# A nanobody against RNA polymerase subunit sigma-24

A histidine sits on a helical face of the bacterial RNA polymerase subunit sigma-24, with hydrophobic side chains on one side and acidic ones nearby. This face is the site for a nanobody (VHH) design. All structures and effects described here come from computation, and none is measured by experiment.

Target sequence: MNFTDNIPDDVSVINNTLRGNINSFEILIDRYQDHVSRIVRNHVPRDEAPEVAHDTFVRAYQSLGGFKGTGPFKHWLAKIAIRCCHDFWRGYYQNRENLAGPLPDECRDWVDHCLSDQSAEQEAARVEARDLLQWALGQLSASERTVLTLTHLNEYSAAEAAELLDWSVIRIKVQAHRARKKLRKILAEILPQGIA

Starting nanobody: QVQLQESGGGLVQAGGSLRLSCAVSGSNFAVFFTDWYRQAPGKQRELVASLMGSRPTEYADSVKGRFTITRDNAKNTVYLQMNSLKPEDTAVYYCHALALRPENPGERYHYWGQGTQVTVSS

Modelled complex:
Amino acid sequence: MNFTDNIPDDVSVINNTLRGNINSFEILIDRYQDHVSRIVRNHVPRDEAPEVAHDTFVRAYQSLGGFKGTGPFKHWLAKIAIRCCHDFWRGYYQNRENLAGPLPDECRDWVDHCLSDQSAEQEAARVEARDLLQWALGQLSASERTVLTLTHLNEYSAAEAAELLDWSVIRIKVQAHRARKKLRKILAEILPQGIA
Amino acid sequence: QVQLQESGGGLVQAGGSLRLSCAVSGSNFAVFFTDWYRQAPGKQRELVASLMGSRPTEYADSVKGRFTITRDNAKNTVYLQMNSLKPEDTAVYYCHALALRPENPGERYHYWGQGTQVTVSS
Repeated sequence: MNFTDNIPDDVSVINNTLRGNINSFEILIDRYQDHVSRIVRNHVPRDEAPEVAHDTFVRAYQSLGGFKGTGPFKHWLAKIAIRCCHDFWRGYYQNRENLAGPLPDECRDWVDHCLSDQSAEQEAARVEARDLLQWALGQLSASERTVLTLTHLNEYSAAEAAELLDWSVIRIKVQAHRARKKLRKILAEILPQGIA
Repeated sequence: QVQLQESGGGLVQAGGSLRLSCAVSGSNFAVFFTDWYRQAPGKQRELVASLMGSRPTEYADSVKGRFTITRDNAKNTVYLQMNSLKPEDTAVYYCHALALRPENPGERYHYWGQGTQVTVSS
């Protein structure tokens, strides 16, 4: 009966880890590191993403006893990843000296989407757009950035984002709408014209 | 207590290869995150390669395609295979690990090896 079909499900790995086999947790790290990395890269600057991904798995290990098994471990882990990203931005912007800090890659893509008619023919225009994005993101709260990232960049439905943030679906839709409107208003006040 | 022991450094001609080893020893710990860093004279320490769990997650742009990080769980050893070496790769190479302990799950333990010198002559 000793066979190679011993790829354990998440619950089995979690139980083994909680019983003291700490090395079993590596199975969850290997299984979910791409998922965590995608979430983190969509929320934080590239240079910070590896450390936030590490923090995610450390926190998941520390909190593993709190996993109730009422939903997929993947979603529970995503909540921790989002909280780690949220904490990163809270620390980054707590004193406003970091308003011109590095832009997350996915926020750059999202600004390009919001500007819809962006031309790439001028390098000065691209530098100005990057600086404007950094300034505009500094005007949003960490929660506003997170909601926009989940609903626009990570392709989560409003229901999925609501579960991840522990919010109602209505609150997700309202907050995403308000955050998008706020970002567009900020950009419209700064951009010379023709884009707003 | 976790201890990291690097080996495999030395002098090599440009274009050559070396394999660095980082043996991880100790009791009552788990190491899920291991990295290689290097520090050239007069420069800041920089990340070379990173391994999360059993899989590589990051390589410095300057070494991508030439260096490979791997782990042998049976030997509890992390390797850095360095191919097509250049004089610019000359540095002290350090192994780094983030360890977790079952009795103190709220704490993170960073461990560094003492370093191994790699010198690439042209």

Numbering is sequential along each chain and follows no antibody scheme. Each candidate is made from, and compared with, the template, meaning the best design so far. Substitutions are always in the binder.

## 1. A30S

A30, in CDR1, packs against target I22. A30S is expected to weaken binding greatly, and the template stays. The candidate has no reliable pose, so its contacts are unknown. A hydroxyl may be a poor match for the nonpolar isoleucine.

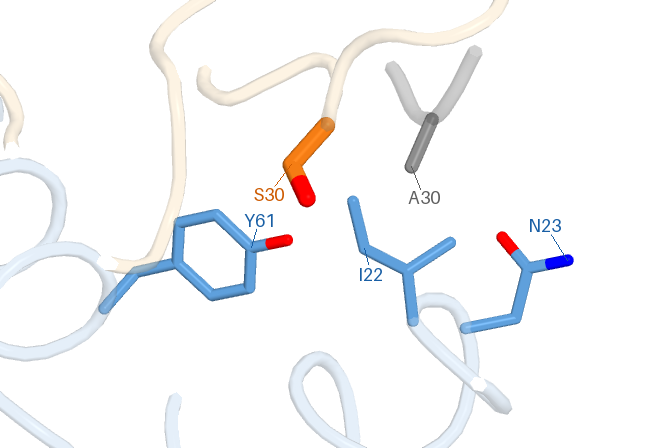
A30S overlaid on the template pose near target I22, N23 and Y61, with the old side chain gray, the new one orange and target residues blue. The close-ups each come from a single predicted structure, whose polar contacts are dashed; the discussion ignores those that don't recur across predictions.

## 2. S54H

Binder S54, in CDR2, hydrogen-bonds to target D30 through both backbone and side chain. Our model estimates that S54H sharply diminishes binding, so it is dropped. No dependable complex emerges. An imidazole ring probably cannot reproduce the short reach of the serine hydroxyl.

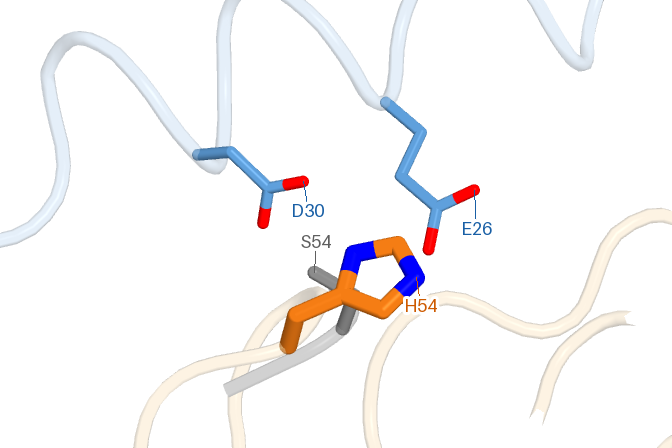
S54H beside target E26 and D30.

## 3. S50M+G53R

In CDR2, S50 grazes target H54, and G53 lies at the edge of target E26, I29 and D30. Our calculations indicate that S50M+G53R strongly disfavors complex formation, and neither substitution is kept. The pose is unresolved. Both add bulk and could crowd the interface, but their effects cannot be separated.

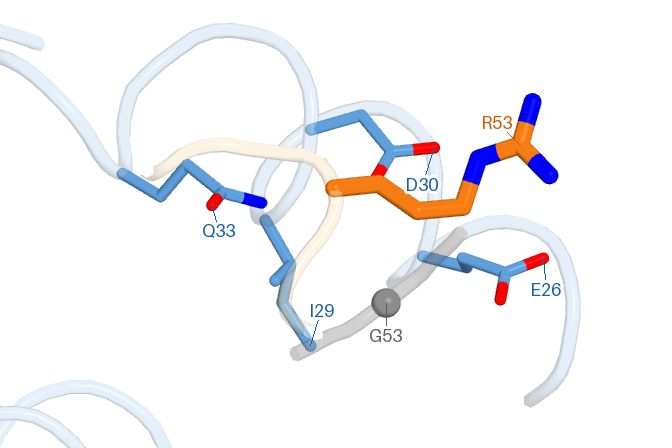
G53R overlaid on the template pose near target E26, I29, D30 and Q33.

## 4. G53R+L100R

G53R now comes with a change at CDR3 residue L100, which rests on target V58 and Y61. The pair is expected to weaken binding greatly, and the template stands. The model cannot place this candidate with confidence. A charge on a hydrophobic patch is plausibly costly, although G53R, shared with the previous candidate, could also be responsible.

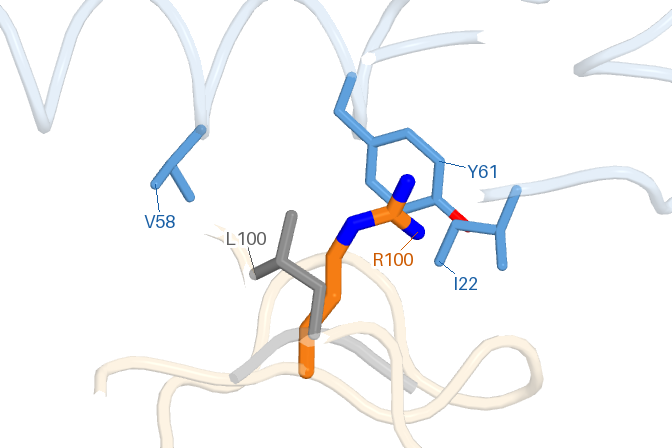
L100R overlaid on the template pose near target I22, V58 and Y61.

## 5. L98F

L98, in CDR3, only brushes target V58. Our model estimates that L98F diminishes binding, so leucine stays. The phenylalanine packs against target H54 and V58, and this added contact does not explain the loss. The rigid ring may disturb the fit of neighboring residues.

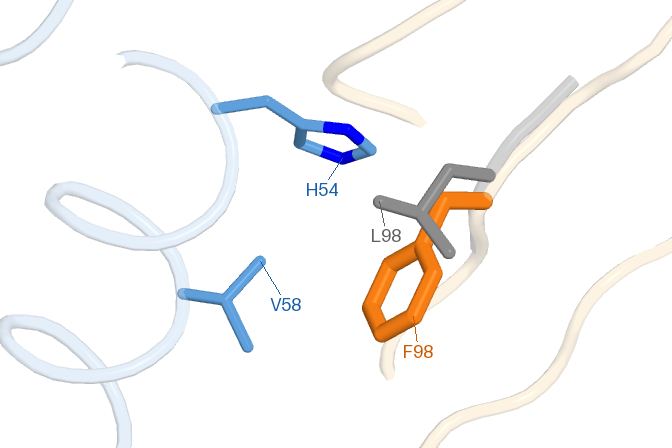
L98F beside target H54 and V58.

## 6. H96L

H96, at the base of CDR3, has no persistent contact with the target. Our calculations indicate that H96L favors complex formation, and this candidate becomes the template. The leucine makes no steady contact either, but framework K75 gains a salt bridge to target E26. The benefit is probably indirect, perhaps through how the loop is supported.

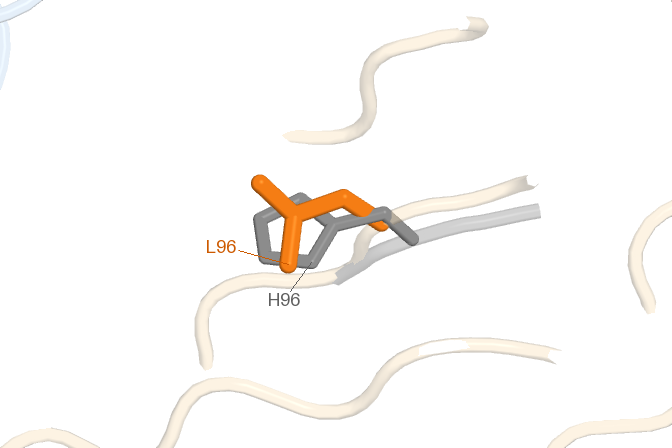
H96L, with no target residue close enough to draw.

## 7. M52R+G106R

M52, in CDR2, packs against target I29, Q33, H54 and F57, and its backbone hydrogen-bonds to Q33. G106, in CDR3, skims target Q62. M52R+G106R is expected to weaken binding greatly and is not carried forward. No trustworthy pose results. Burying a charge at position 52 is one possible cause, but neither arginine is tested alone.

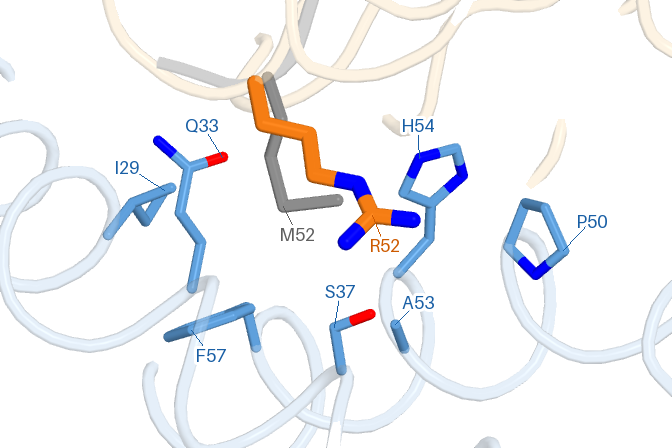
M52R among target I29, Q33, S37, P50, A53, H54 and F57.

## 8. M52T

This candidate changes only M52, with its contacts to target I29, Q33, H54 and F57. Our model estimates that M52T diminishes binding, and the template is unchanged. Threonine forms a hydrogen bond to target H54 but gives up the methionine's other contacts. In this template, one polar bond apparently does not repay the lost packing.

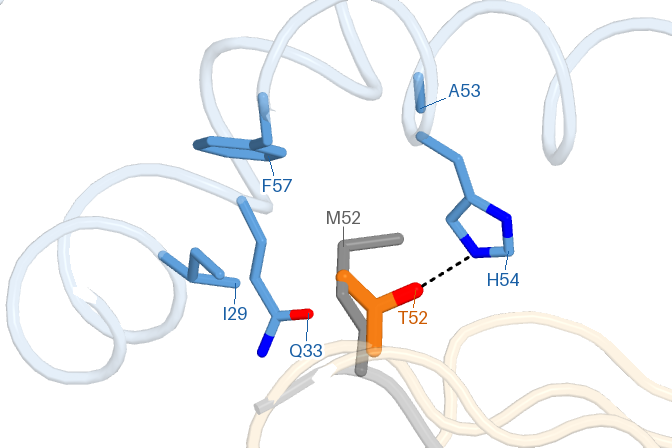
M52T among target I29, Q33, A53, H54 and F57.

## 9. P102M

P102, in CDR3, lies against target I22. Our calculations indicate that P102M strongly disfavors complex formation, so proline stays. The candidate lacks a credible pose. Proline restricts the backbone, and this template may depend on that restraint to position the loop.

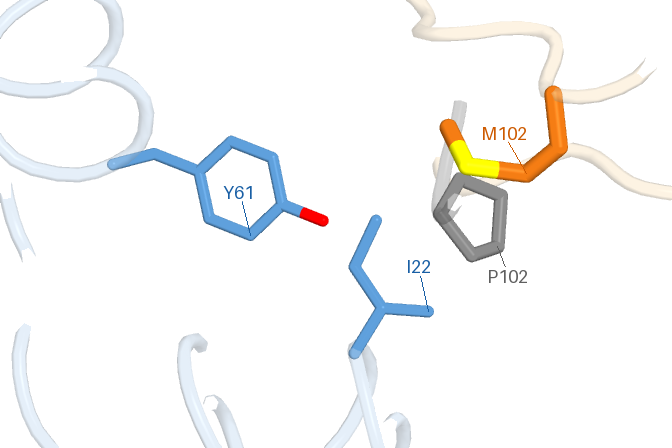
P102M overlaid on the template pose near target I22 and Y61.

## 10. R108M

R108, in CDR3, forms a salt bridge with target D55 and packs on target V58. R108M is expected to weaken binding greatly and is set aside. Methionine keeps the V58 contact but cannot pair with the aspartate. This suggests that a polar partner for D55 matters in this template.

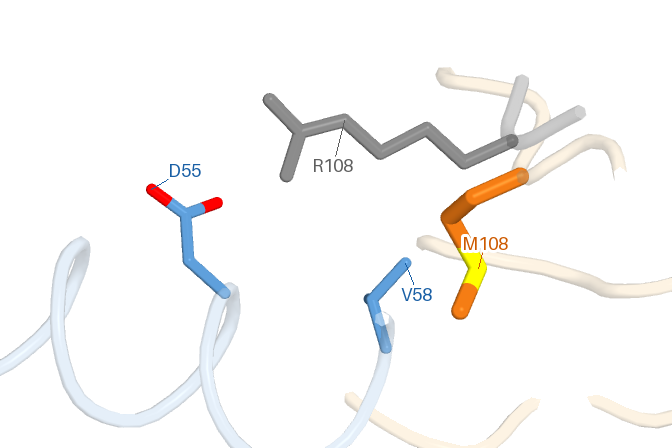
R108M beside target D55 and V58.

## 11. A30L+S54K

Binder A30 touches target I22, and binder S54 hydrogen-bonds to target D30. Our model estimates that A30L+S54K sharply diminishes binding, and both original residues remain. The binding mode is uncertain. Leucine beside isoleucine and lysine beside aspartate look complementary, but either may be too large. Blame cannot be assigned to just one.

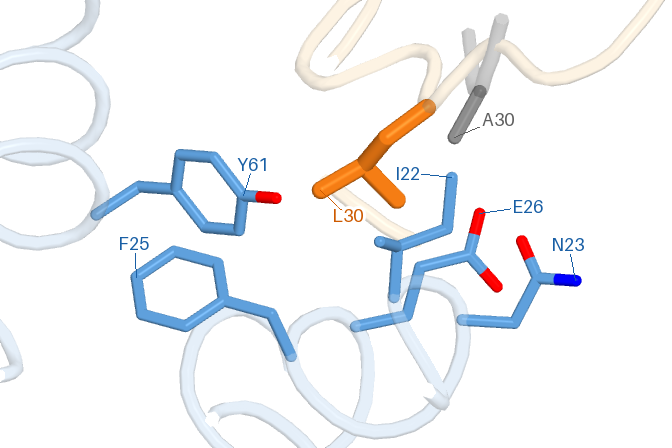
A30L near target I22, N23, F25, E26 and Y61.

## 12. R55Y

Binder R55, in CDR2, forms a salt bridge with target D34, packs on Q33 and hydrogen-bonds to the backbone of D30. Our calculations indicate that R55Y strongly disfavors complex formation, so arginine is retained. No convincing pose is found. Tyrosine lacks the positive charge and multiple hydrogen-bond donors that likely suit this acidic stretch.

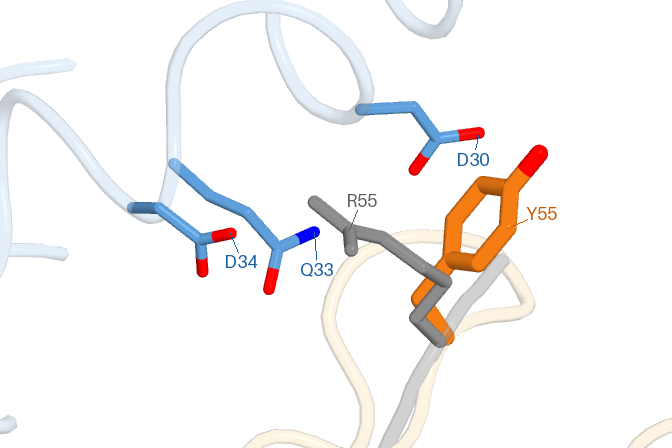
R55Y overlaid on the template pose near target D30, Q33 and D34.

## 13. D35N

Binder D35, at the end of CDR1, makes only marginal contact with target H54. D35N is expected to improve binding and joins H96L in the template. The asparagine lightly touches target P50, E51 and H54. Removing a negative charge near E51 may relieve repulsion while preserving side-chain size.

Contacts also shift elsewhere. Binder M52 gains packing on target A53, L100 on F25, and Y109 on V58. Binder F32 loses target F25, and M52 loses I29. The bridge from binder R108 to target D55 also disappears, so it is evidently not needed in every arrangement.

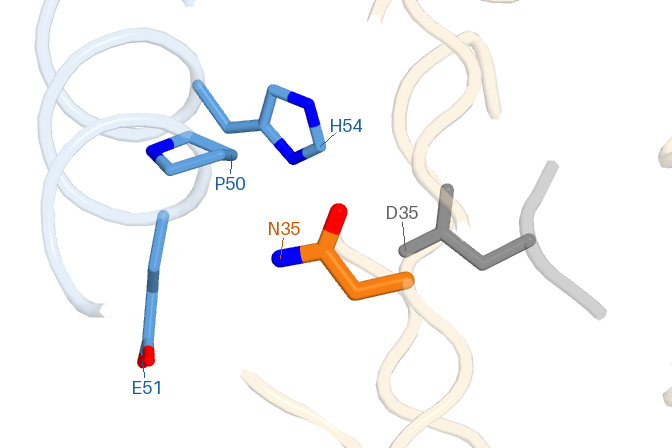
D35N near target P50, E51 and H54.

## 14. M52T+T57S

M52 now packs against target Q33, A53, H54 and F57, with a backbone hydrogen bond to Q33. Binder T57, also in CDR2, just reaches Q33. Our model estimates that M52T+T57S boosts binding, and the pair enters the template.

T52 keeps the backbone bond, packs on target Q33 and H54, and adds a hydrogen bond to H54. S57 makes a backbone hydrogen bond to target R41, while binder Y109 loses packing on target Q62. Smaller polar side chains may let CDR2 settle differently. M52T alone was unfavorable before D35N, so the gain could reflect T57S, the changed template or the combination.

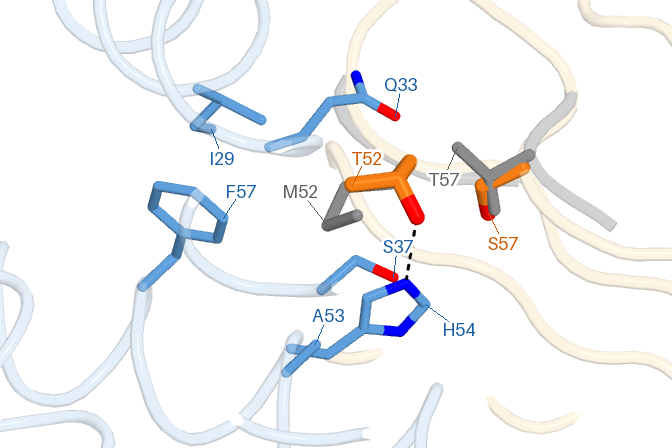
M52T+T57S with target I29, Q33, S37, A53, H54 and F57.

## 15. P102M

P102 still packs against target I22 when this substitution returns in the current template. Our calculations indicate that P102M is roughly neutral toward complex formation, and the template is kept. Methionine preserves the I22 contact. Binder Y37 gains a hydrogen bond to target E51, and R101 a backbone hydrogen bond to target Y61, with no clear net benefit. Compared with candidate 9, the interface may now rely less on proline's rigidity.

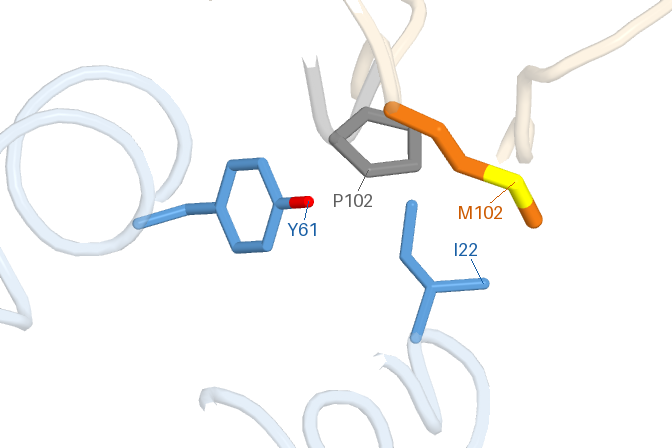
P102M beside target I22 and Y61.

## 16. R101S

R101, in CDR3, has only glancing contact with target Y61. R101S is expected to leave binding about as it is, and it is not adopted. Serine touches Y61 just as lightly, which suggests that this side chain contributes little to the interface.

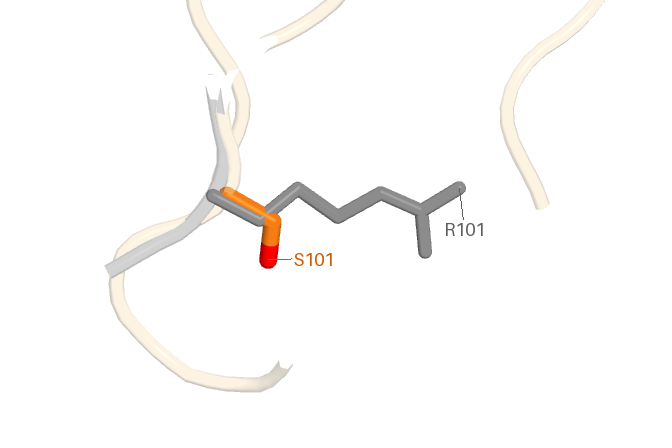
R101S, with no target residue close enough to draw.

## The final design

The best design is candidate 14, which carries D35N+M52T+T57S+H96L. Its predicted binding is far better than that of the starting nanobody, and its interface is modelled with confidence.

Final sequence: QVQLQESGGGLVQAGGSLRLSCAVSGSNFAVFFTNWYRQAPGKQRELVASLTGSRPSEYADSVKGRFTITRDNAKNTVYLQMNSLKPEDTAVYYCLALALRPENPGERYHYWGQGTQVTVSS

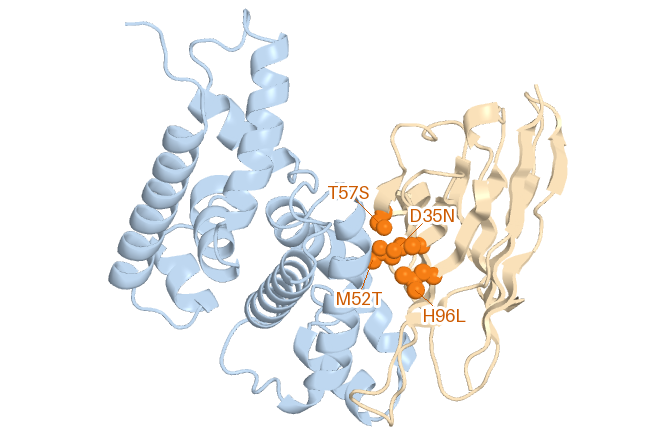
The final complex, with the target pale blue, the binder pale orange and the side chains that differ from the start as orange spheres.

## What this target wants from a binder

The predictions favor nonpolar cover for the target's hydrophobic patch. Binder F33 lies on target I29, H54, F57 and V58, with binder F32 on I29, L98 on H54 and V58, and L100 on I22, F25, V58 and Y61. Target I22 also meets binder A30, best left as alanine among the variants tried, and P102, where methionine is tolerated only in the later template.

Around this patch, they favor compact polar side chains and matched charges. Binder S50 and T52 hydrogen-bond to target H54, binder S54 to target D30, and the backbone of binder S57 to target R41. Binder R55 and R71 pair with target D34 and E26, while binder E58 and D61 meet the target's basic R41 and R46. Near target E51 and D55, the favored design has neutral N35 and L96, with Y109 and H110 supplying hydrogen bonds.

The predictions argue against enlarging binder S54 or L98, against trading R55 or R108 for the uncharged residues tried, and against the arginine-adding pairs at positions 52, 53, 100 and 106. An extra contact does not guarantee a computed gain, and a substitution that is unfavorable in one template can be tolerated once the rest of the interface changes.